# Mutations in an antibody Fv against a Coprococcus DUF551 protein

The target was a DUF551 domain-containing protein from Coprococcus, possibly a single domain of it.

Target sequence: MSNGWIPTTERLPDQREFIESYVQSAYAAEFLVTIEGADKATTLYYSQTGVWFDEQREPYKVVAWMPLPERYKG

Starting Fv: VH: EVQLVESGGGLVQPGRSLRLSCTASGFDISKSQIDWVRQAPGKGLEWVAEIISNDQAVHTEYAESVKGRFTISRDDSKSIVYLQMNSLRTEDTALYYCTRIGTTRRGPSGEEKKSVWGKGTTVTVSS VL: DIQMTQSPSSVSASVGDRVTITCRASQSVRSYLNWYQQKPGKAPKLLIYKASSLYSGVPSRFSGSGSGTDFTLTISSLQPEDFASYFCQQHFSYPFTFGGGTKVEME

Folding the sequences together gives this model.
Amino acid sequence: MSNGWIPTTERLPDQREFIESYVQSAYAAEFLVTIEGADKATTLYYSQTGVWFDEQREPYKVVAWMPLPERYKG
Amino acid sequence: EVQLVESGGGLVQPGRSLRLSCTASGFDISKSQIDWVRQAPGKGLEWVAEIISNDQAVHTEYAESVKGRFTISRDDSKSIVYLQMNSLRTEDTALYYCTRIGTTRRGPSGEEKKSVWGKGTTVTVSS
Amino acid sequence: DIQMTQSPSSVSASVGDRVTITCRASQSVRSYLNWYQQKPGKAPKLLIYKASSLYSGVPSRFSGSGSGTDFTLTISSLQPEDFASYFCQQHFSYPFTFGGGTKVEME
């Protein structure tokens, strides 16, 4: 399995994926991402206009993304 | 050196317009975040507006008290962020700062992004 | 809107004192909270980001703690240059509201 990562060169989140991942407090979706050149995966917000940014409001270049997993329910 | 310098403040009558400028140096505003924050005389700080930019897109947000009246924008060729203020009210009287509020260590180098505030520009709305 | 209630509104203190300032959010802001220092006639300066991370160049006598709704800024041994006003700000949810401030002044 490819582990579910989607390269941004292949496609960006569509409207359904945006709505399903929307965070009202940020007015943006939230995804698991790989930032260009970073060693670790992290999360970023994704605006309706296509900007990836963090909680400190800094923008980034993202090379891959995927939906966040559901929280642990044990 | 990373700097932000505000200009364009002044005395205006209610209902009039004013455009503030925030001139940036030492970083690329087309790949950055800039906020406007104001401080009324003798009062606390109030967030006004935000512009976040990457290569091809911008994201803007506004405080409810200024929505529909204020517009944040930028001119990358001049490294300036603008705050267009229309339909000004006396309660808009304040010292207006532009700032890079957030600091982060994300990204490939892990270097801390510099937090920057300008010195502010005064807007007085009075009849 | 998330309201930030800051206390005390002022404190009188002497050099060497431990000063504690609190900030309470009306709902959780997780750790998305900054602390600023502002001297009269000057712009704010960042002290602490993400509730507890010390900004570069800020003296280690400043520390931040808390998460969720309750946050604390502590100055472990007040210095003459620390007499100023201090503000918290949340940036968890738009609009990014500030606390009302705490003025730390010489006793």

The site on the target comprised S25–Y27, I35–A38 and most of the strands and loops from T42 to K61, including the polar, largely charged stretch D54–E58. Numbering is sequential along each chain, with binder residues marked VH or VL. All structures and binding outcomes here were computed, not measured. Each trial mutated the best design so far, called the template, and was compared with it.

## Trial 1: VH I52A/T104S

VH I52, in CDR-H2, lay against target F53, R57 and P59. VH T104, in CDR-H3, hydrogen-bonded to target D54 and Y60 and touched E58. Shortening both gave a predicted loss, and the template was kept. The variant could not be placed reliably on the target. Alanine probably left a nonpolar patch uncovered, but neither mutation was tested alone.

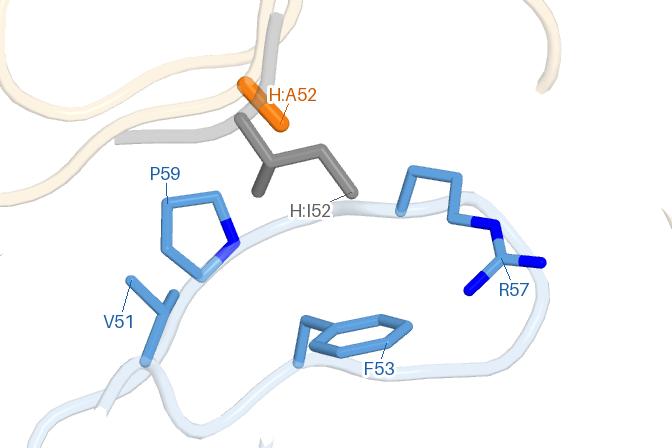
VH I52A, with the old side chain in gray, the new one in orange, and target V51, F53, R57 and P59 in blue. Here and below, any dashes link polar atoms that lie close in one sampled model; the discussion ignores those that don't recur across predictions.

## Trial 2: VH R106D

In CDR-H3, VH R106 contacted target I35, L44, D54 and Y60, hydrogen-bonded to the T43 backbone and formed a salt bridge with E55. Aspartate brought a predicted loss and was dropped. No dependable pose emerged, but a short acid would presumably lack arginine's reach and be repelled by target D54 and E55.

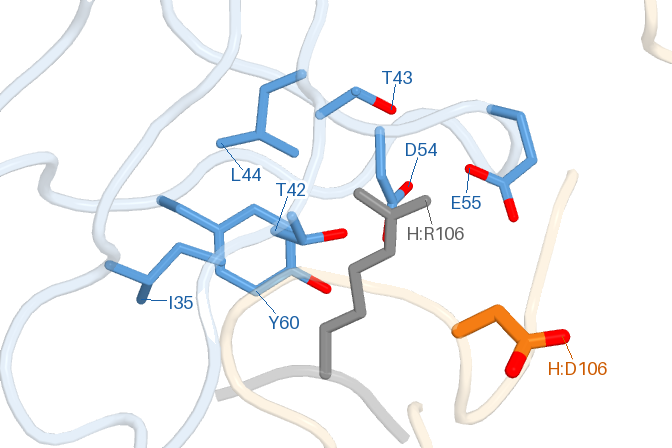
VH R106D laid onto the template's pose, with target I35, T42, T43, L44, D54, E55 and Y60.

## Trial 3: VH S53D/G102E

Acids replaced VH S53 in CDR-H2, which grazed target P59, and VH G102 in CDR-H3, which grazed target Q56. The result was a predicted loss, so the template stood. The variant's position was uncertain. Extra negative charge may suit this acidic site poorly, or the loop may need glycine's small size.

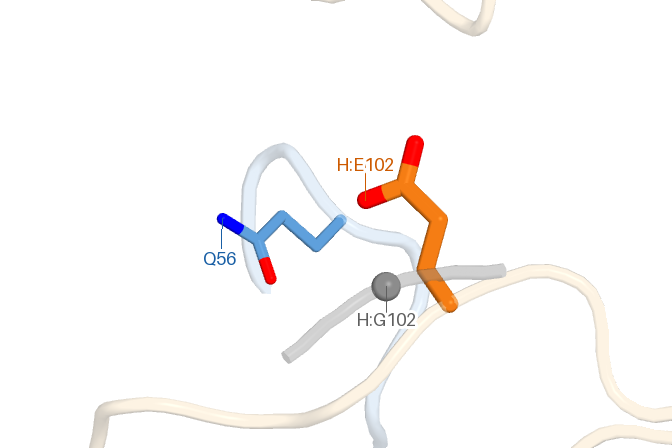
VH G102E with target Q56.

## Trial 4: VH K113Y / VL H91G

VH K113, in CDR-H3, rested against target E58. VL H91, in CDR-L3, hydrogen-bonded to the target E55 backbone and to Q56, against which it also lay. Changing them to tyrosine and glycine led to a predicted loss, and neither was kept. The complex was poorly defined. Removing the histidine's hydrogen bonds is a plausible cause, as is removing a positive charge beside target E58.

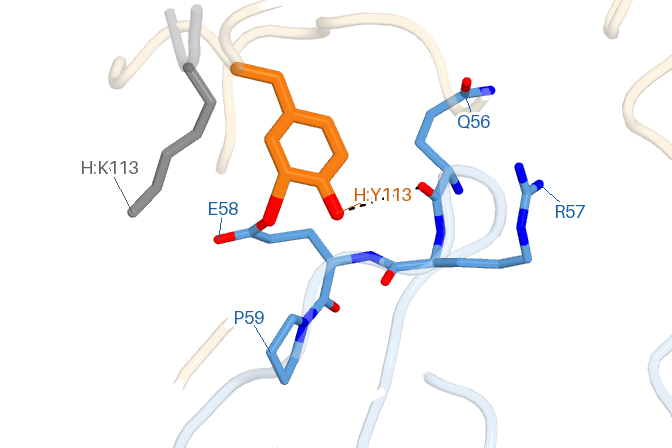
VH K113Y with target Q56, R57, E58 and P59.

## Trial 5: VH R100W

Tryptophan replaced VH R100, a CDR-H3 residue in marginal contact with target E58. A predicted loss followed, leaving the template unchanged. New contacts could not be assigned with confidence. The arginine may have offered useful electrostatic attraction even without close contact, and the bulky indole may have crowded the loop.

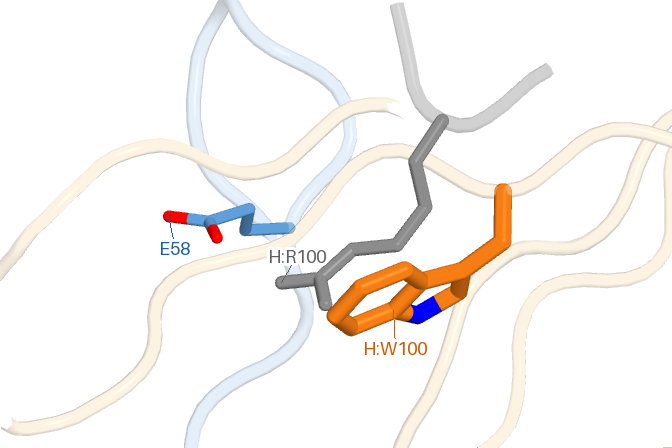
VH R100W with target E58.

## Trial 6: VH I101L

VH I101, in CDR-H3, had no consistent contact with the target. Swapping it for its isomer leucine produced a large predicted gain, and this variant became the template.

The leucine itself only brushed target Q56. Elsewhere, VL N34 gained a hydrogen bond to target Q56, VH T104 settled against target D54 and VL H91 against target E55, while VH R106 lost contact with target Y60. The effect was probably indirect: moving the side-chain branch away from the backbone may have let the surrounding loops fit better.

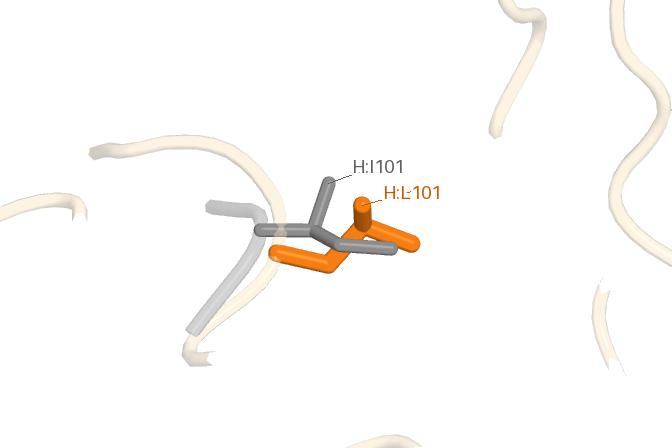
VH I101L, with no target residue near enough to be drawn.

## Trial 7: VL Y94D

VL Y94, in CDR-L3, shared a backbone-to-backbone hydrogen bond with target S25 and lay against A26, Y27 and R57. With aspartate there, the predicted loss was large, and the mutation was discarded. No reliable pose was found. Aspartate could in principle keep the backbone bond, so the missing aromatic surface is the likelier explanation.

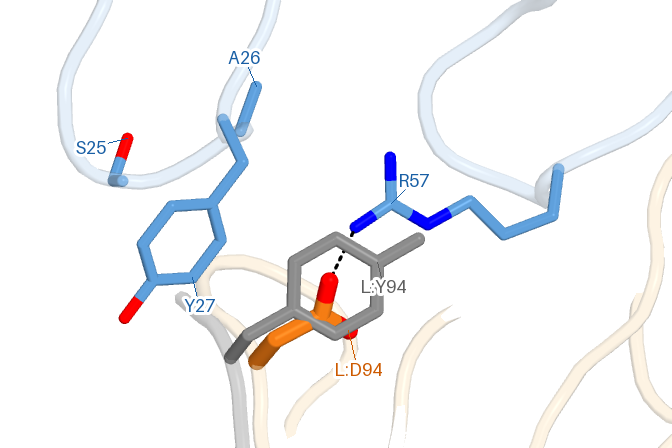
VL Y94D with target S25, A26, Y27 and R57.

## Trial 8: VL S93G

The neighbouring VL S93 sat against target S25. Removing its side chain gave a predicted gain, and the glycine was carried forward. It made only glancing contact with target S25 and R57. VH R106 regained target Y60, while VH H59 lost its contact with target F53. Glycine's backbone freedom may have relaxed CDR-L3, although the contacts do not clearly explain the result.

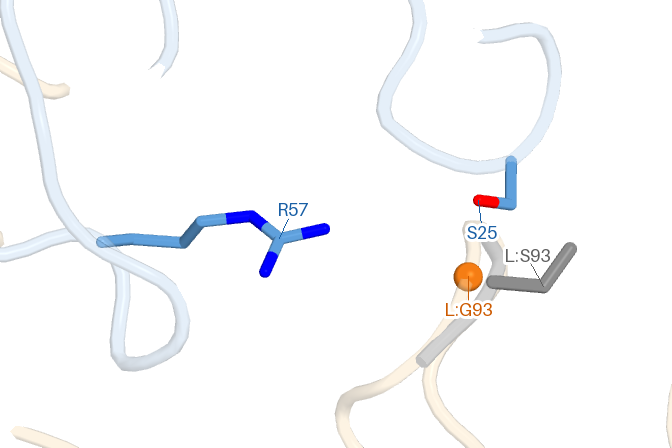
VL S93G with target S25 and R57.

## Trial 9: VH T103S/T104N

In the template's CDR-H3, VH T103 hydrogen-bonded through its backbone to target Q56. VH T104 hydrogen-bonded to target D54 and touched D54, Q56 and E58. Serine and asparagine at these positions yielded a predicted gain, and both entered the template.

VH S103 kept the backbone bond. VH N104 kept the hydrogen bond to target D54 and the contact with Q56, but not the other packing. With no contact added, the reason is unclear. Replacing β-branched residues may have eased the loop's conformation, and neither mutation can be credited alone.

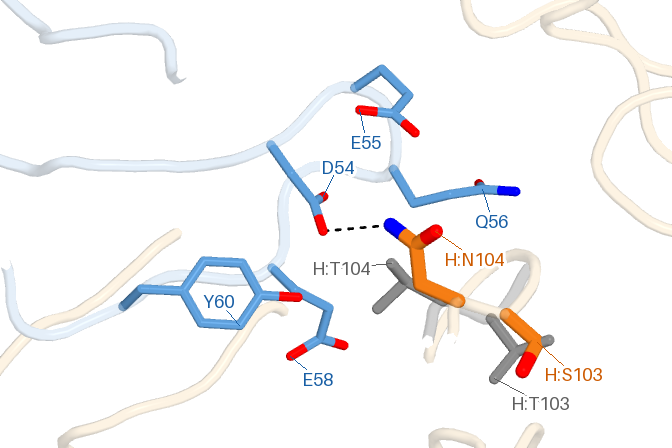
VH T103S/T104N with target D54, E55, Q56, E58 and Y60.

## Trial 10: VL Y32F

VL Y32, in CDR-L1, leaned on target E55. Phenylalanine, which lacks only the hydroxyl, caused a large predicted loss and was not kept.

The ring still met target E55, and new contacts joined VH L101 to target Q56 and VH S103 to target E58. However, VH S103 lost its backbone bond to target Q56, and VH N104 lost its hold on target D54 and Q56. The hydroxyl had no modelled hydrogen bond to the target, so it may have helped indirectly by positioning CDR-H3.

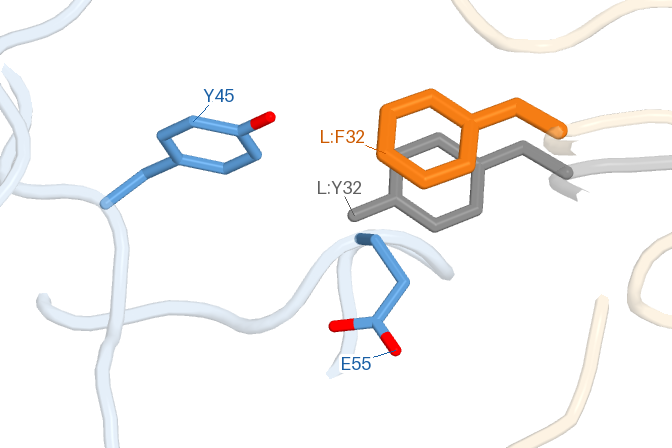
VL Y32F with target Y45 and E55.

## Trial 11: VH N54E

VH N54, in CDR-H2, hydrogen-bonded to the backbone of target Y60 in the template. Glutamate came out as a large predicted loss, and asparagine stayed.

The new side chain lay along target P59, Y60 and K61. VH R105 took over the salt bridge to target E58 from VH R100, VH S103 traded its backbone bond to target Q56 for simple contact, and VH N104 lost its bond to target D54. A carboxylate cannot donate a hydrogen bond as an amide can, and this, with the added length, may have shifted the interface.

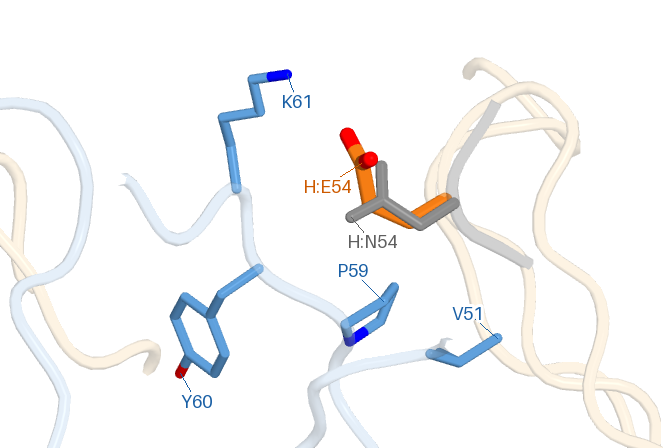
VH N54E with target V51, P59, Y60 and K61.

## Trial 12: VH Q33M

Methionine replaced VH Q33, a CDR-H1 residue lying against target R57. The template was retained after a large predicted loss. The variant had no well-defined placement, so contacts offer no explanation. The side chains are similar in size, which suggests that a polar amide is preferred beside the target's arginine.

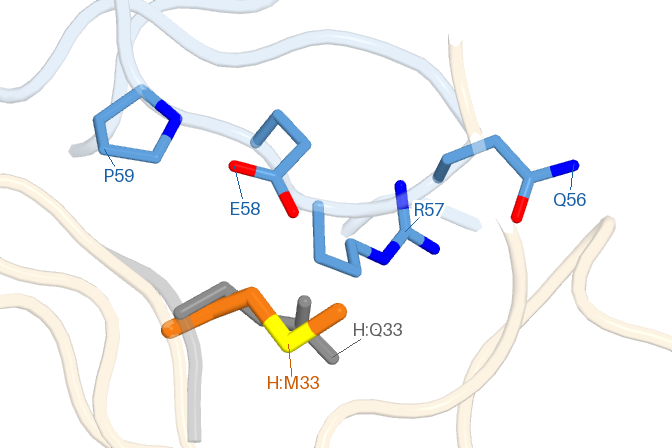
VH Q33M with target Q56, R57, E58 and P59.

## Trial 13: VH R100K/R106I

In the template, VH R100 formed a salt bridge with target E58. VH R106 formed one with target E55, hydrogen-bonded to T42 and the T43 backbone, and touched D54 and Y60. Substituting lysine and isoleucine resulted in a large predicted loss, and both were dropped.

VH K100 scarcely reached target E58, and VH I106 made no lasting contact. VH R105 formed salt bridges with target D54 and E55, but VH N104 lost target D54 and Q56, and VH P108 lost target G37. Nearby positive charge apparently could not replace the original arginines' interactions, though the share of each mutation is unknown.

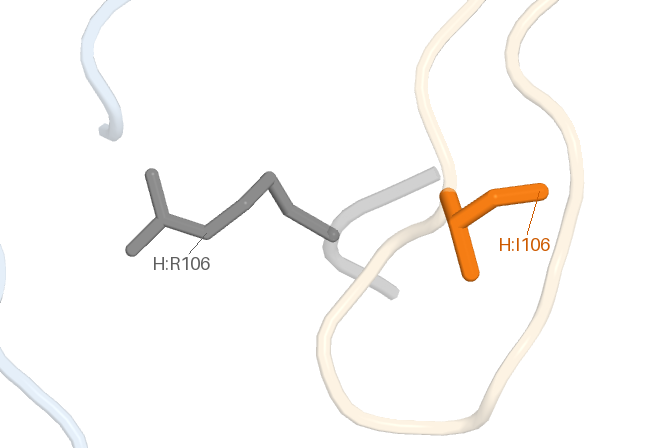
VH R106I, with the template laid onto the new pose and no target residue near enough to be drawn.

## Trial 14: VH N54W

VH N54, the hydrogen-bond partner of the target Y60 backbone, was changed to tryptophan. This was a large predicted loss, and the template stood. The pose was too uncertain to interpret. Together with VH N54E, the result suggests that this position suits a compact amide better than a larger side chain.

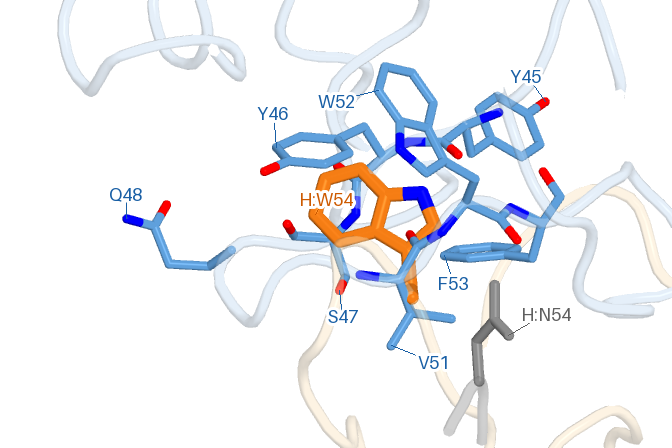
VH N54W laid onto the template's pose, with target Y45, Y46, S47, Q48, V51, W52 and F53.

## Trial 15: VH R106V / VL H91Q

VH R106 engaged target T42, T43, D54, E55 and Y60. VL H91 lay against target E55 and Q56, hydrogen-bonding to the E55 backbone, to Q56 and, through its own backbone, to R57. Valine and glutamine together gave a large predicted loss and were not adopted.

VH V106 had no stable contact, and VL Q91 only skimmed target E55 and R57. The hydrogen bonds from VH S103 and N104 to the target disappeared, as did the contact of VH P108 with target G37. Both original residues probably helped anchor the target loop, but their effects were not separated.

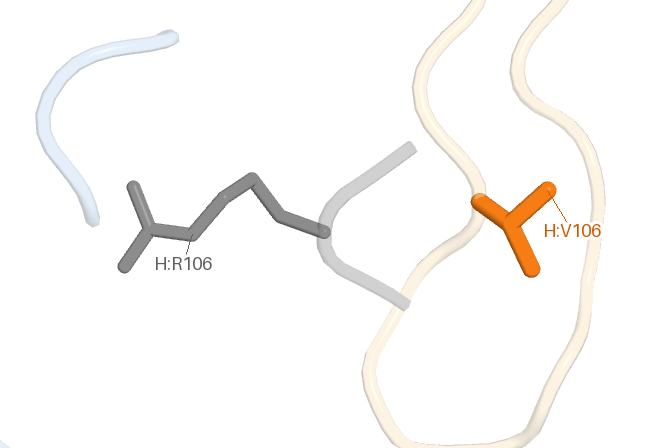
VH R106V, with the template laid onto the new pose and no target residue near enough to be drawn.

## Final design and the target's preferences

The best design was the template from trial 9, carrying VH I101L/T103S/T104N and VL S93G. It showed a large predicted gain over the start, with a confidently modelled interface.

Final Fv: VH: EVQLVESGGGLVQPGRSLRLSCTASGFDISKSQIDWVRQAPGKGLEWVAEIISNDQAVHTEYAESVKGRFTISRDDSKSIVYLQMNSLRTEDTALYYCTRLGSNRRGPSGEEKKSVWGKGTTVTVSS VL: DIQMTQSPSSVSASVGDRVTITCRASQSVRSYLNWYQQKPGKAPKLLIYKASSLYSGVPSRFSGSGSGTDFTLTISSLQPEDFASYFCQQHFGYPFTFGGGTKVEME

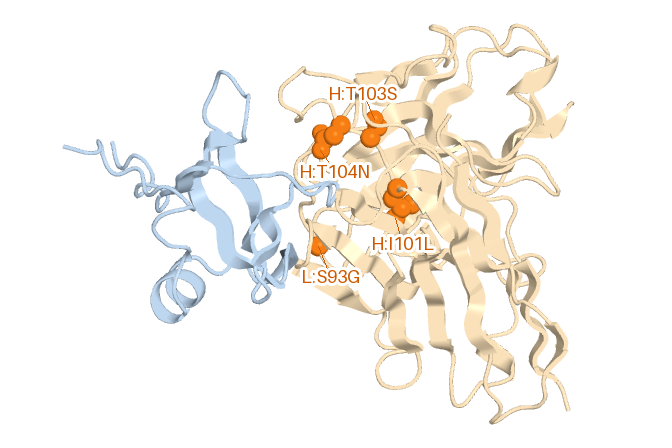
The whole final complex, with the target in pale blue, the binder in pale orange and side chains that differ from the start as orange spheres.

The predictions favor a binder that surrounds target D54–E58 with complementary charges and hydrogen bonds. That means arginine at VH 106 for target E55, T42 and T43, and arginine at VH 100 for target E58. Polar partners complete the network: VH N104 for target D54, and VL H91, VL N34 and the VH S103 backbone for target Q56. Tyrosine is favored at VL 32, beside target E55, and at VL 94, across target A26, Y27 and R57. Amides are preferred at VH 33 and 54, while the nonpolar VH I52 covers target V51, F53 and P59. Evidence for VH I52, VH N104 and VL H91 came only from paired mutations.

The predicted gains came from modest changes that probably adjusted loop shape: leucine at VH 101, glycine at VL 93, and serine with asparagine at VH 103 and 104. The predictions argue against adding acids near this acidic site, placing tryptophan at VH 54 or 100, shortening VH R106, or removing the polar groups of VH Q33 and VL Y32.